# Designing an antibody against a PIN domain protein

An arginine on a strand of the target, beside a helix bearing both charged and nonpolar side chains, marks the site studied here. The target is a PIN domain-containing protein from Candidatus Methanosuratincola, and the binder is an antibody Fv. All structures and binding effects are computed rather than measured, so they may be mistaken.

Target: MALSSDSRRLVILDTNILIYSASKPFNLESEMRQIGFTQIVVPSFVLDELQCIGRGADKRGRFARLAIRIAQGFIRLDAHVEGSDVDEKILRLAKEKRCAVATADSALRRRLISDGIRVLLLKDRRIIDATE

Starting antibody: VH: EVQLQQSGAELVKPGASVKLSCKASGYTFKYQNMYWVKQRPGQGPEWIGEIITLIDEVKFNEKFKSKATLTVDKSSSTAYIQLSSLTSEDSAVYYCSSSGPFTTPSWSMAYWGQGTTLTVSS VL: DVVMTQTPKFLLVSAGDRVTITCKASQSVNNRLAWYQQKPGQSPKLLIYYASKRHTGVPDRFTGSGYGTDFTFTISAVQAEDLAVYFCQQLYSTPYTFGGGTKLEIK

The two are predicted to dock like this:
């Protein structure tokens, strides 16, 4: 069993923060561990979105493929969560696990905060707790 | 229940090629890597390589890079290893391994196939 | 390549004895170290991952410890069904190398 019962040390990664980490010279794992997260999770539906983006021949597609390689260093969760899109699935999974979400998307950030979910945000190559 | 079911024993002549299979069930195949391991009698296992099933990307132990080809068929949840230019040094049991439905990073080889015995003799 | 030096190569013990097996890595592998049991004619079975965490269904008598280069695997009270070869494996850097193994026999 890879997941611990301490949900305060668990964070779910959004698609966009993985793509940003692929495009930026910083260590996402190191940043997360420094602020107290010991279990860094990439849900299956985020991997699906990265694969879809990764079919593209553009720069974003290349970074999405690199993000999939970066995800090899994290916990990959085969998550069975209902939702109409990736953002809704992230919201429901975070509620279920009672854990934080790391994202670069301000619309998703607002939805997460309104539901009382802790949010980590990428700003200036740093990971910041954007709930407070 | 996670299962990795490997193809049956092979007896082949030197210089031939062989393709061994590993069929996965009990988890969603494309989200987890497949690993391959060689074990000769009386010796410890050797890590051959892995395939990142989502993007069909292979990493090899350099020792096996020219010997082995790793592929997957996602539609049948099956991984393959093809071994070429066989010699007696290739006689071994070959295992596939995966982390299954829930995993730590590439470092979790929690589920193993039953192994396929390859015998290369003249 | 990271070389995993596993000792001892052989152990002959009585049921109930405490068994200690060590693996030493040629460079740090942090906590990315696993221990396996391989009974005769069977595939390896994962016992310990992350150096110290028991895999699901593994009895409490099997424990692991260590960080960096020096790792220890212990069976607190050996039972007859523990007759097997035991391997460590580092999963820090490719190729993910194994120790040479320890054959455990029961008197």
């Amino acid at each position: 069993m890879a997941l611990s019962s301490d949900s305060r040390r668990l964070v779910i990664l959004d698609t966009n923060i993985l793509i940003y980490s692929a495009s930026k010279p910083f260590n996402l794992e190191s940043e997360m561990r420094q602020i107290g997260f010991t279990q860094i999770v990439v849900p299956s539906f985020v991997l699906d979105e990265l694969q879809c983006i990764g079919r593209g021949a553009d720069k974003r597609g290349r970074f999405a493929r690199l993000a999939i390689r970066i995800a090899q260093g994290f916990i990959r969760l085969d998550a069975h969560v209902e939702g109409s899109d990736v953002d809704e699935k992230i919201l429901r999974l975070a509620k279920e696990k009672r854990c934080a979400v790391a994202t670069a998307d301000s619309a998703l950030r607002r939805r997460l905060i309104s539901d009382g979910i802790r949010v980590l945000l990428l700003k200036d190559r740093r990971i910041i707790d954007a709930t407070e | 229940e996670v299962q990795l079911q490997q193809s049956g024993a092979e007896l082949v002549k030197p210089g031939a090629s062989v393709k061994l299979s590993c069929k996965a069930s009990g988890y969603t195949f494309k989200y987890q890597n497949m690993y391959w391991v060689k074990q000769r009698p009386g010796q410890g296992p050797e890590w051959i390589g892995e395939i990142i099933t989502l993007i069909d990307e292979v990493k090899f132990n350099e020792k096996f890079k020219s010997k082995a080809t790793l592929t997957v068929d996602k539609s049948s949840s099956t991984a393959y290893i093809q071994l070429s230019s066989l010699t007696s040094e290739d006689s071994a049991v070959y295992y596939c391994s995966s982390s299954g439905p829930f995993t730590t990073p590439s470092w979790s080889m929690a589920y193993w196939g039953q192994g396929t015995t390859l015998t290369v003799s003249s | 390549d990271v070389v995993m030096t596993q000792t001892p190569k052989f152990l002959l013990v009585s049921a109930g004895d405490r068994v200690t097996i060590t693996c030493k890595a040629s460079q740090s592998v942090n906590n990315r170290l696993a221990w396996y049991q391989q009974k005769p004619g069977q595939s390896p079975k994962l016992l310990i991952y992350y150096a110290s965490k028991r895999h699901t269904g593994v009895p409490d008598r099997f424990t692991g410890s260590g960080y960096g280069t020096d790792f220890t695997f212990t069976i607190s009270a050996v039972q007859a069904e523990d007759l097997a070869v035991y391997f460590c494996q580092q999963l820090y850097s490719t190729p993910y190398t194994f120790g040479g193994g320890t054959k455990l026999e029961i008197k």

Numbering runs sequentially along each chain. Antibody residues are labelled VH or VL, and the parent sequence is the best design so far.

## 1. VH Y31→N

Q: VH Y31, in CDR-H1, packs against target S44, L47, D48 and D78 and hydrogen-bonds to D48. Would Y31→N strengthen the grip?

A: No, the predicted grip is far weaker, and the mutation is dropped. No reliable bound arrangement emerges. Asparagine can hydrogen-bond, but probably lacks the ring's reach and packing surface.

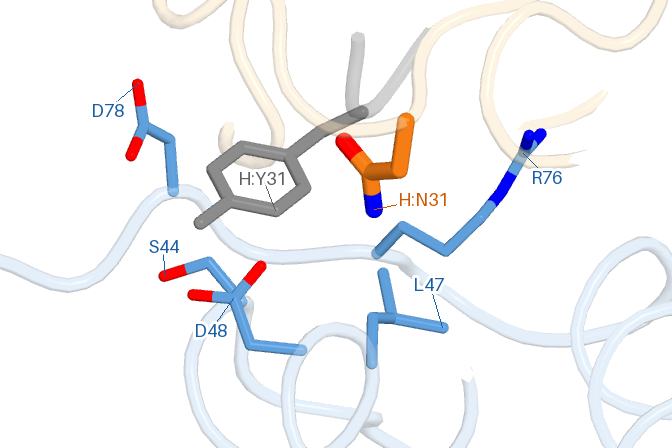
VH Y31→N, laid onto the parent's pose near target S44, L47 and D48, with the old side chain gray, the new orange and target residues blue. Each close-up shows one of several predicted models, with close polar atoms joined by dashes; only those that persist from model to model count as bonds in the text.

## 2. VH T28→Y + VL R32→S + VL Y49→V

Q: VH T28 hydrogen-bonds to target D78, VL R32 grazes target E29, and framework VL Y49 brushes target M1 and A2. Is binding lower or higher after these mutations?

A: Lower, by prediction, so the parent stays. VH Y28 packs on D78 without the hydrogen bond, and both VL positions lose touch. Any of these losses could be responsible.

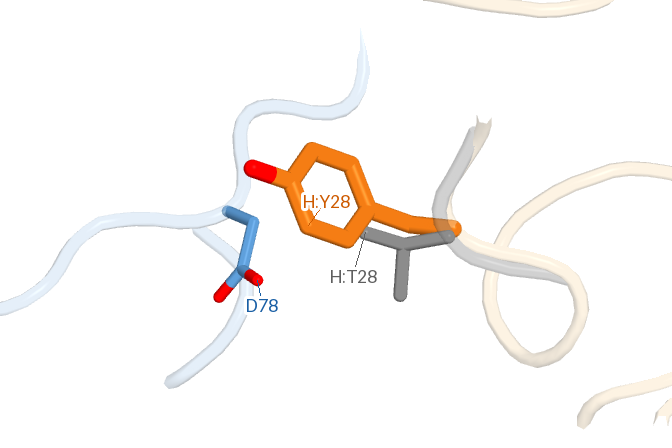
VH T28→Y beside target D78, with the old binder laid onto the new pose.

## 3. VH Q32→E

Q: VH Q32, in CDR-H1, only skims target R76. Does binding get worse or better with Q32→E?

A: Better, the prediction says, and this becomes the parent. Glutamate forms a salt bridge with R76. It is nearly the same shape as glutamine, so the added negative charge probably explains the gain.

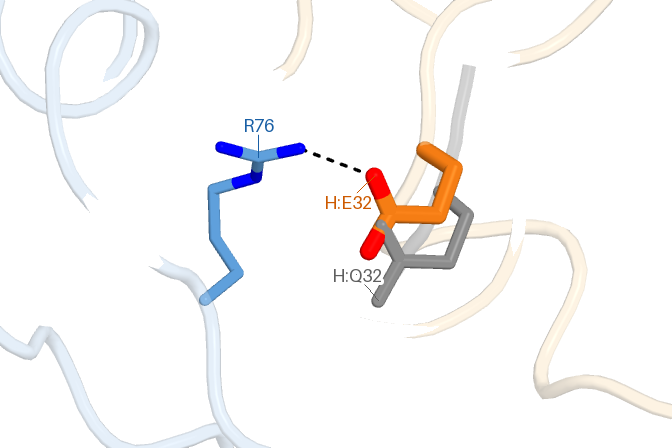
VH Q32→E beside target R76.

## 4. VH N33→L + S99→K + W107→F

Q: VH N33 hydrogen-bonds to target Q72. In CDR-H3, VH S99 grazes target R76 and VH W107 grazes target Q72 and G73. What would you expect from this variant?

A: Expect roughly unchanged binding, so the parent stays. VH L33 packs on Q72, while VH F107 makes no lasting contact. VH K99 hydrogen-bonds to the Q72 backbone but brings positive charge near R76. The salt bridges from VH E32 and E57 disappear, perhaps cancelling any gains.

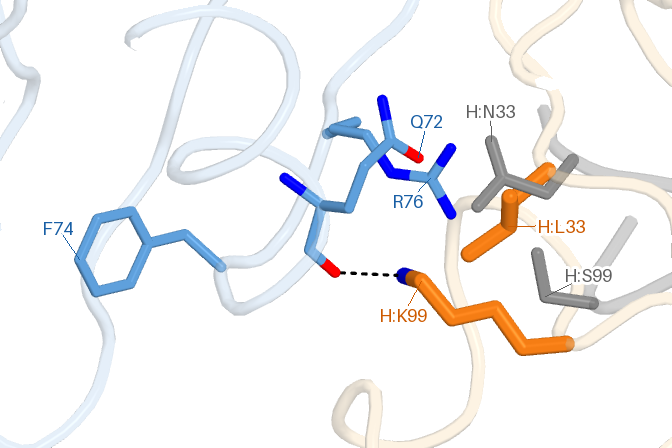
VH S99→K + N33→L near target Q72, F74 and R76.

## 5. VH Y31→I + P105→I + S106→E

Q: VH Y31 lies against target S44, L47, D48 and D78. VH P105 has no stable contact, and VH S106 packs on target Q72 and hydrogen-bonds to its backbone. How would you characterise this variant's binding?

A: Severely impaired in the prediction, and the variant is discarded. The complex has no dependable pose. Losing the tyrosine is a likely cause, given variant 1, though the CDR-H3 mutations may contribute.

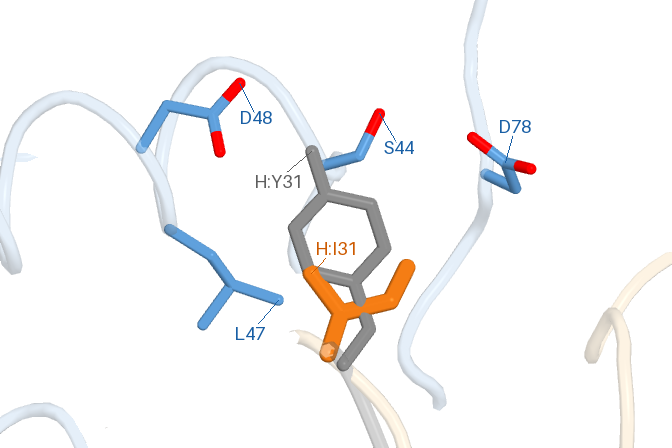
VH Y31→I near target S44, L47, D48 and D78.

## 6. VH N33→L + T104→L + S106→G

Q: VH N33 and S106 both hydrogen-bond to target Q72, while VH T104 has no lasting contact. Do these mutations leave the target bound more firmly?

A: Yes, more firmly as modelled, and all three carry forward. VH L33 packs on Q72, VH L104 reaches target M1, and VH G106 lightly touches target Q72, G73 and F74. Added nonpolar packing and a more flexible loop may help, but no mutation can be credited alone.

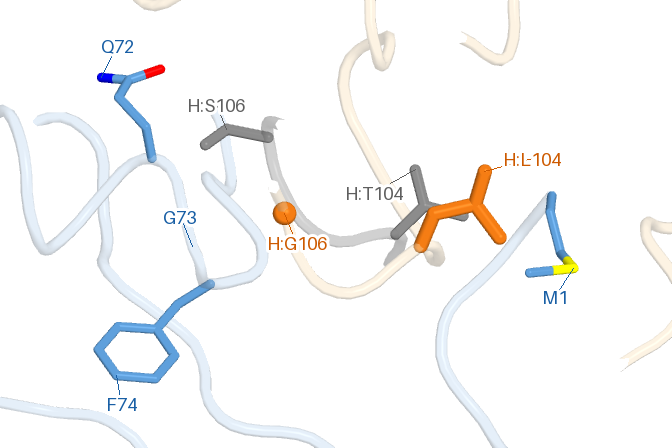
VH S106→G + T104→L near target M1, Q72, G73 and F74, with the old binder laid onto the new pose.

## 7. VH S99→K + VH W107→F + VL N31→D

Q: VH S99 now hydrogen-bonds to target R76, VH W107 packs on target Q72 and G73, and VL N31 has no stable contact. Would this variant strengthen the grip?

A: Yes, it strengthens predicted binding and becomes the parent. VH K99 hydrogen-bonds to the Q72 backbone and packs on R76 despite their like charges. VH F107 keeps the packing, and VH P105 now meets target I75.

Both VH mutations appeared in variant 4 without a net gain. The altered CDR-H3 may now accommodate them better, or VL D31 may help indirectly, since it still makes no steady contact.

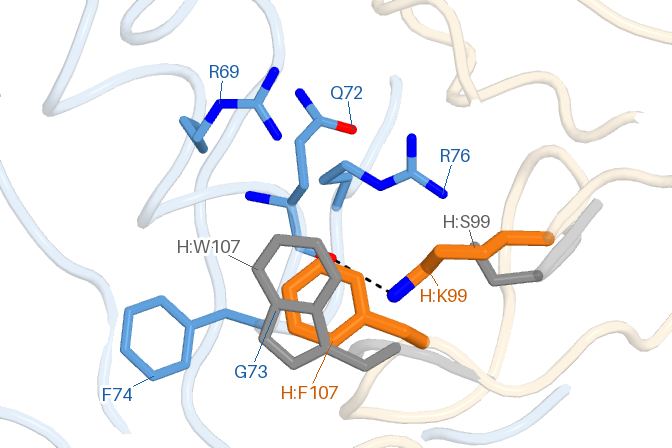
VH W107→F + S99→K near target Q72, G73 and R76.

## 8. VH K99→R + G106→N + F107→W

Q: VH K99 contacts target Q72 and R76, VH G106 makes a backbone hydrogen bond with target G73, and VH F107 packs on target Q72 and G73. Is binding lower or higher after these mutations?

A: Computed binding is lower, and the parent stays. VH R99 still hydrogen-bonds to Q72, but VH N106 and W107 lose contact. All three side chains grow, which may stop the loop lying close against the helix end.

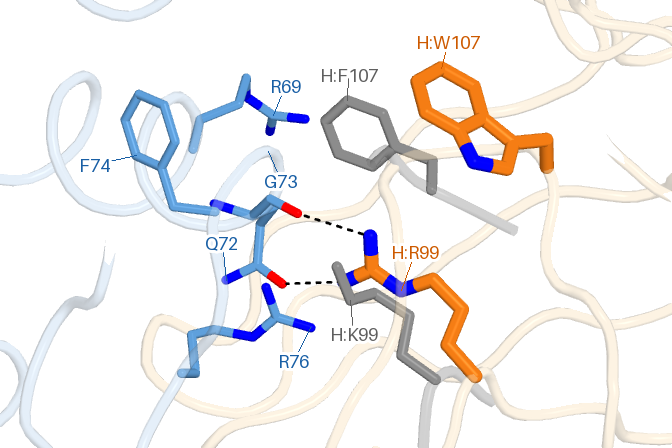
VH K99→R + F107→W near target Q72, G73 and R76.

## 9. VH T103→N

Q: VH T103, in CDR-H3, hydrogen-bonds to target R76. Does binding get worse or better with T103→N?

A: Most likely neither, by prediction, so threonine stays. Asparagine only brushes target I75 and R76, suggesting that the lost hydrogen bond contributes little.

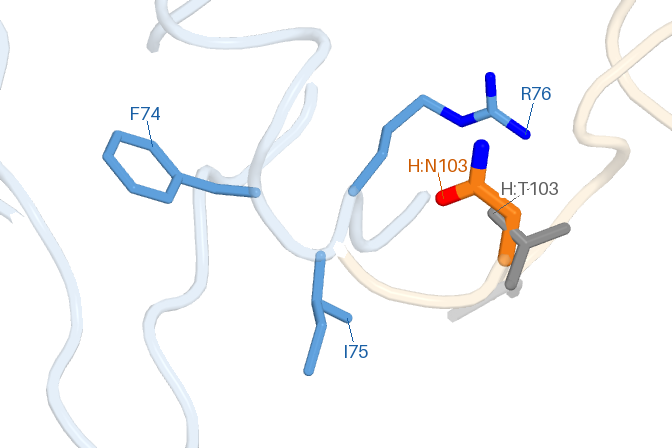
VH T103→N near target F74, I75 and R76.

## 10. VH L54→D + VH I55→V + VL Y50→W

Q: In CDR-H2, VH L54 packs on target L47, Q51 and I68, and VH I55 on target R65 and I68. VL Y50 hydrogen-bonds to target E29. What would you expect from this variant?

A: Expect much weaker binding, so the parent stays. VH D54 keeps a backbone hydrogen bond to Q51 but loses the packing. VH V55 shifts from R65 to Q51, and VL W50 merely grazes target E29 and R33. A carboxylate probably suits the nonpolar L47/I68 patch poorly, though its effect is not isolated.

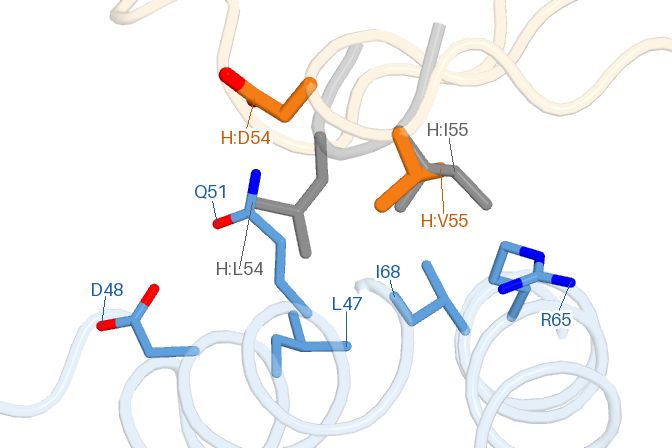
VH L54→D + I55→V near target L47, Q51, R65 and I68.

## 11. VH Y31→F + L54→Y + L104→M

Q: VH Y31 packs on target S44, L47 and D48 and hydrogen-bonds to D48. VH L54 covers target L47, Q51 and I68, and VH L104 skims target F74 and I75. How would you characterise this variant's binding?

A: Greatly impaired in the model, and nothing carries forward. VH F31, lacking the hydroxyl, loses D48 and moves onto L47, Q51 and I68. VH Y54 packs only on Q51, and VH M104 loses contact. The hydroxyl may anchor position 31, and position 54 may be too tight for a ring.

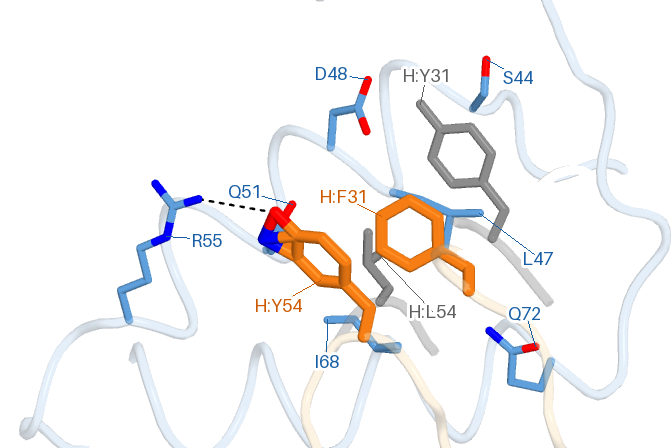
VH Y31→F + L54→Y near target L47, D48, Q51 and I68.

## 12. VH G100→D + VH T103→R + VL H55→Y

Q: The VH G100 backbone and VH T103 both hydrogen-bond to target R76, while VL H55 has no stable contact. Do these mutations leave the target bound more firmly?

A: Yes, the prediction is for firmer binding, and this becomes the parent. VH R103 packs on target A2, while VH D100 and VL Y55 make no lasting contact. Elsewhere, VH Y31 gains packing on R76 and VH K99 engages target Q72 more fully. Other contacts are lost, so the cause of the gain is unclear.

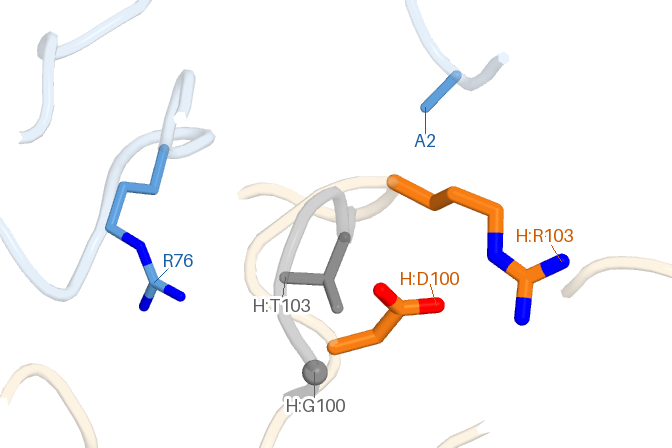
VH T103→R + G100→D near target A2 and R76.

## 13. VH I55→M + E57→W + F102→H

Q: VH I55 packs on target R65 and I68, VH E57 forms a salt bridge with R65, and VH F102 packs on target R76 and D78. Would this variant strengthen the grip?

A: No, predicted binding stays roughly where it was, and the parent is kept. VH M55 and H102 preserve the packing, with H102 adding a hydrogen bond to the R76 backbone. VH W57 trades the salt bridge for packing on target L66 and R69, perhaps an even exchange.

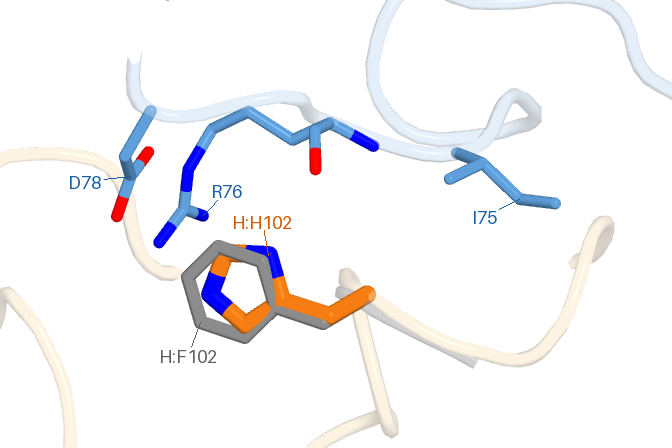
VH F102→H near target I75, R76 and D78.

## 14. VH E50→K + VH F102→L + VL Y96→F

Q: VH E50 forms a salt bridge with target R69, which VL Y96 grazes. VH F102 rests on target R76 and D78. Is binding lower or higher after these mutations?

A: Lower in the prediction, so the parent stays. VH K50 and VL F96 lose contact, VH L102 touches only lightly, and VH E57 loses its salt bridge. Reversing the charge facing R69 and removing the flat ring beside R76 are both plausible causes.

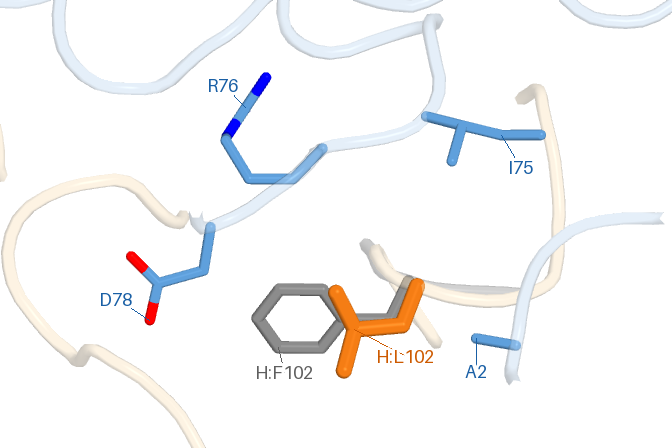
VH F102→L near target A2, I75, R76 and D78.

## The best design

Variant 12 is the overall best, with a confidently modelled interface and far better predicted binding than the start. It carries VH Q32→E + N33→L + S99→K + G100→D + T103→R + T104→L + S106→G + W107→F and VL N31→D + H55→Y.

Final antibody: VH: EVQLQQSGAELVKPGASVKLSCKASGYTFKYELMYWVKQRPGQGPEWIGEIITLIDEVKFNEKFKSKATLTVDKSSSTAYIQLSSLTSEDSAVYYCSSKDPFRLPGFSMAYWGQGTTLTVSS VL: DVVMTQTPKFLLVSAGDRVTITCKASQSVNDRLAWYQQKPGQSPKLLIYYASKRYTGVPDRFTGSGYGTDFTFTISAVQAEDLAVYFCQQLYSTPYTFGGGTKLEIK

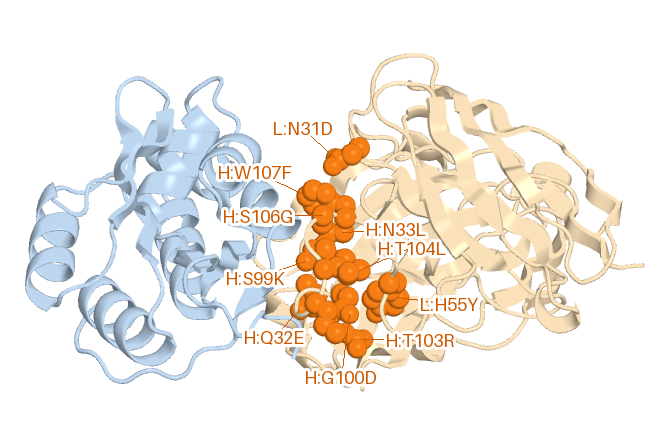
The final complex, with the target pale blue, the binder pale orange and side chains that differ from the start as orange spheres.

## What this target wants

The predictions favor tyrosine at VH 31, packing on target S44 and L47 and hydrogen-bonding to D48, with VH K30 forming a salt bridge alongside. They also favor aliphatic side chains at VH 54 and 55 over the target's L47/I68 patch.

Acidic residues suit the target's arginines. VH E32 facing R76 is the only gain traced to a single mutation. VH E50 pairs with R69 and VH E57 with R65, although the latter seems replaceable.

Around target Q72 and G73, the favored combination is VH L33, K99, G106 and F107. A flat ring at VH 102 appears to suit target R76, while VH 103 is more tolerant.

The predictions argue against replacing VH Y31 and, less certainly because these mutations came in groups, against aspartate or tyrosine at VH 54, positive charge at VH 50, and enlarging VH 99, 106 and 107 together.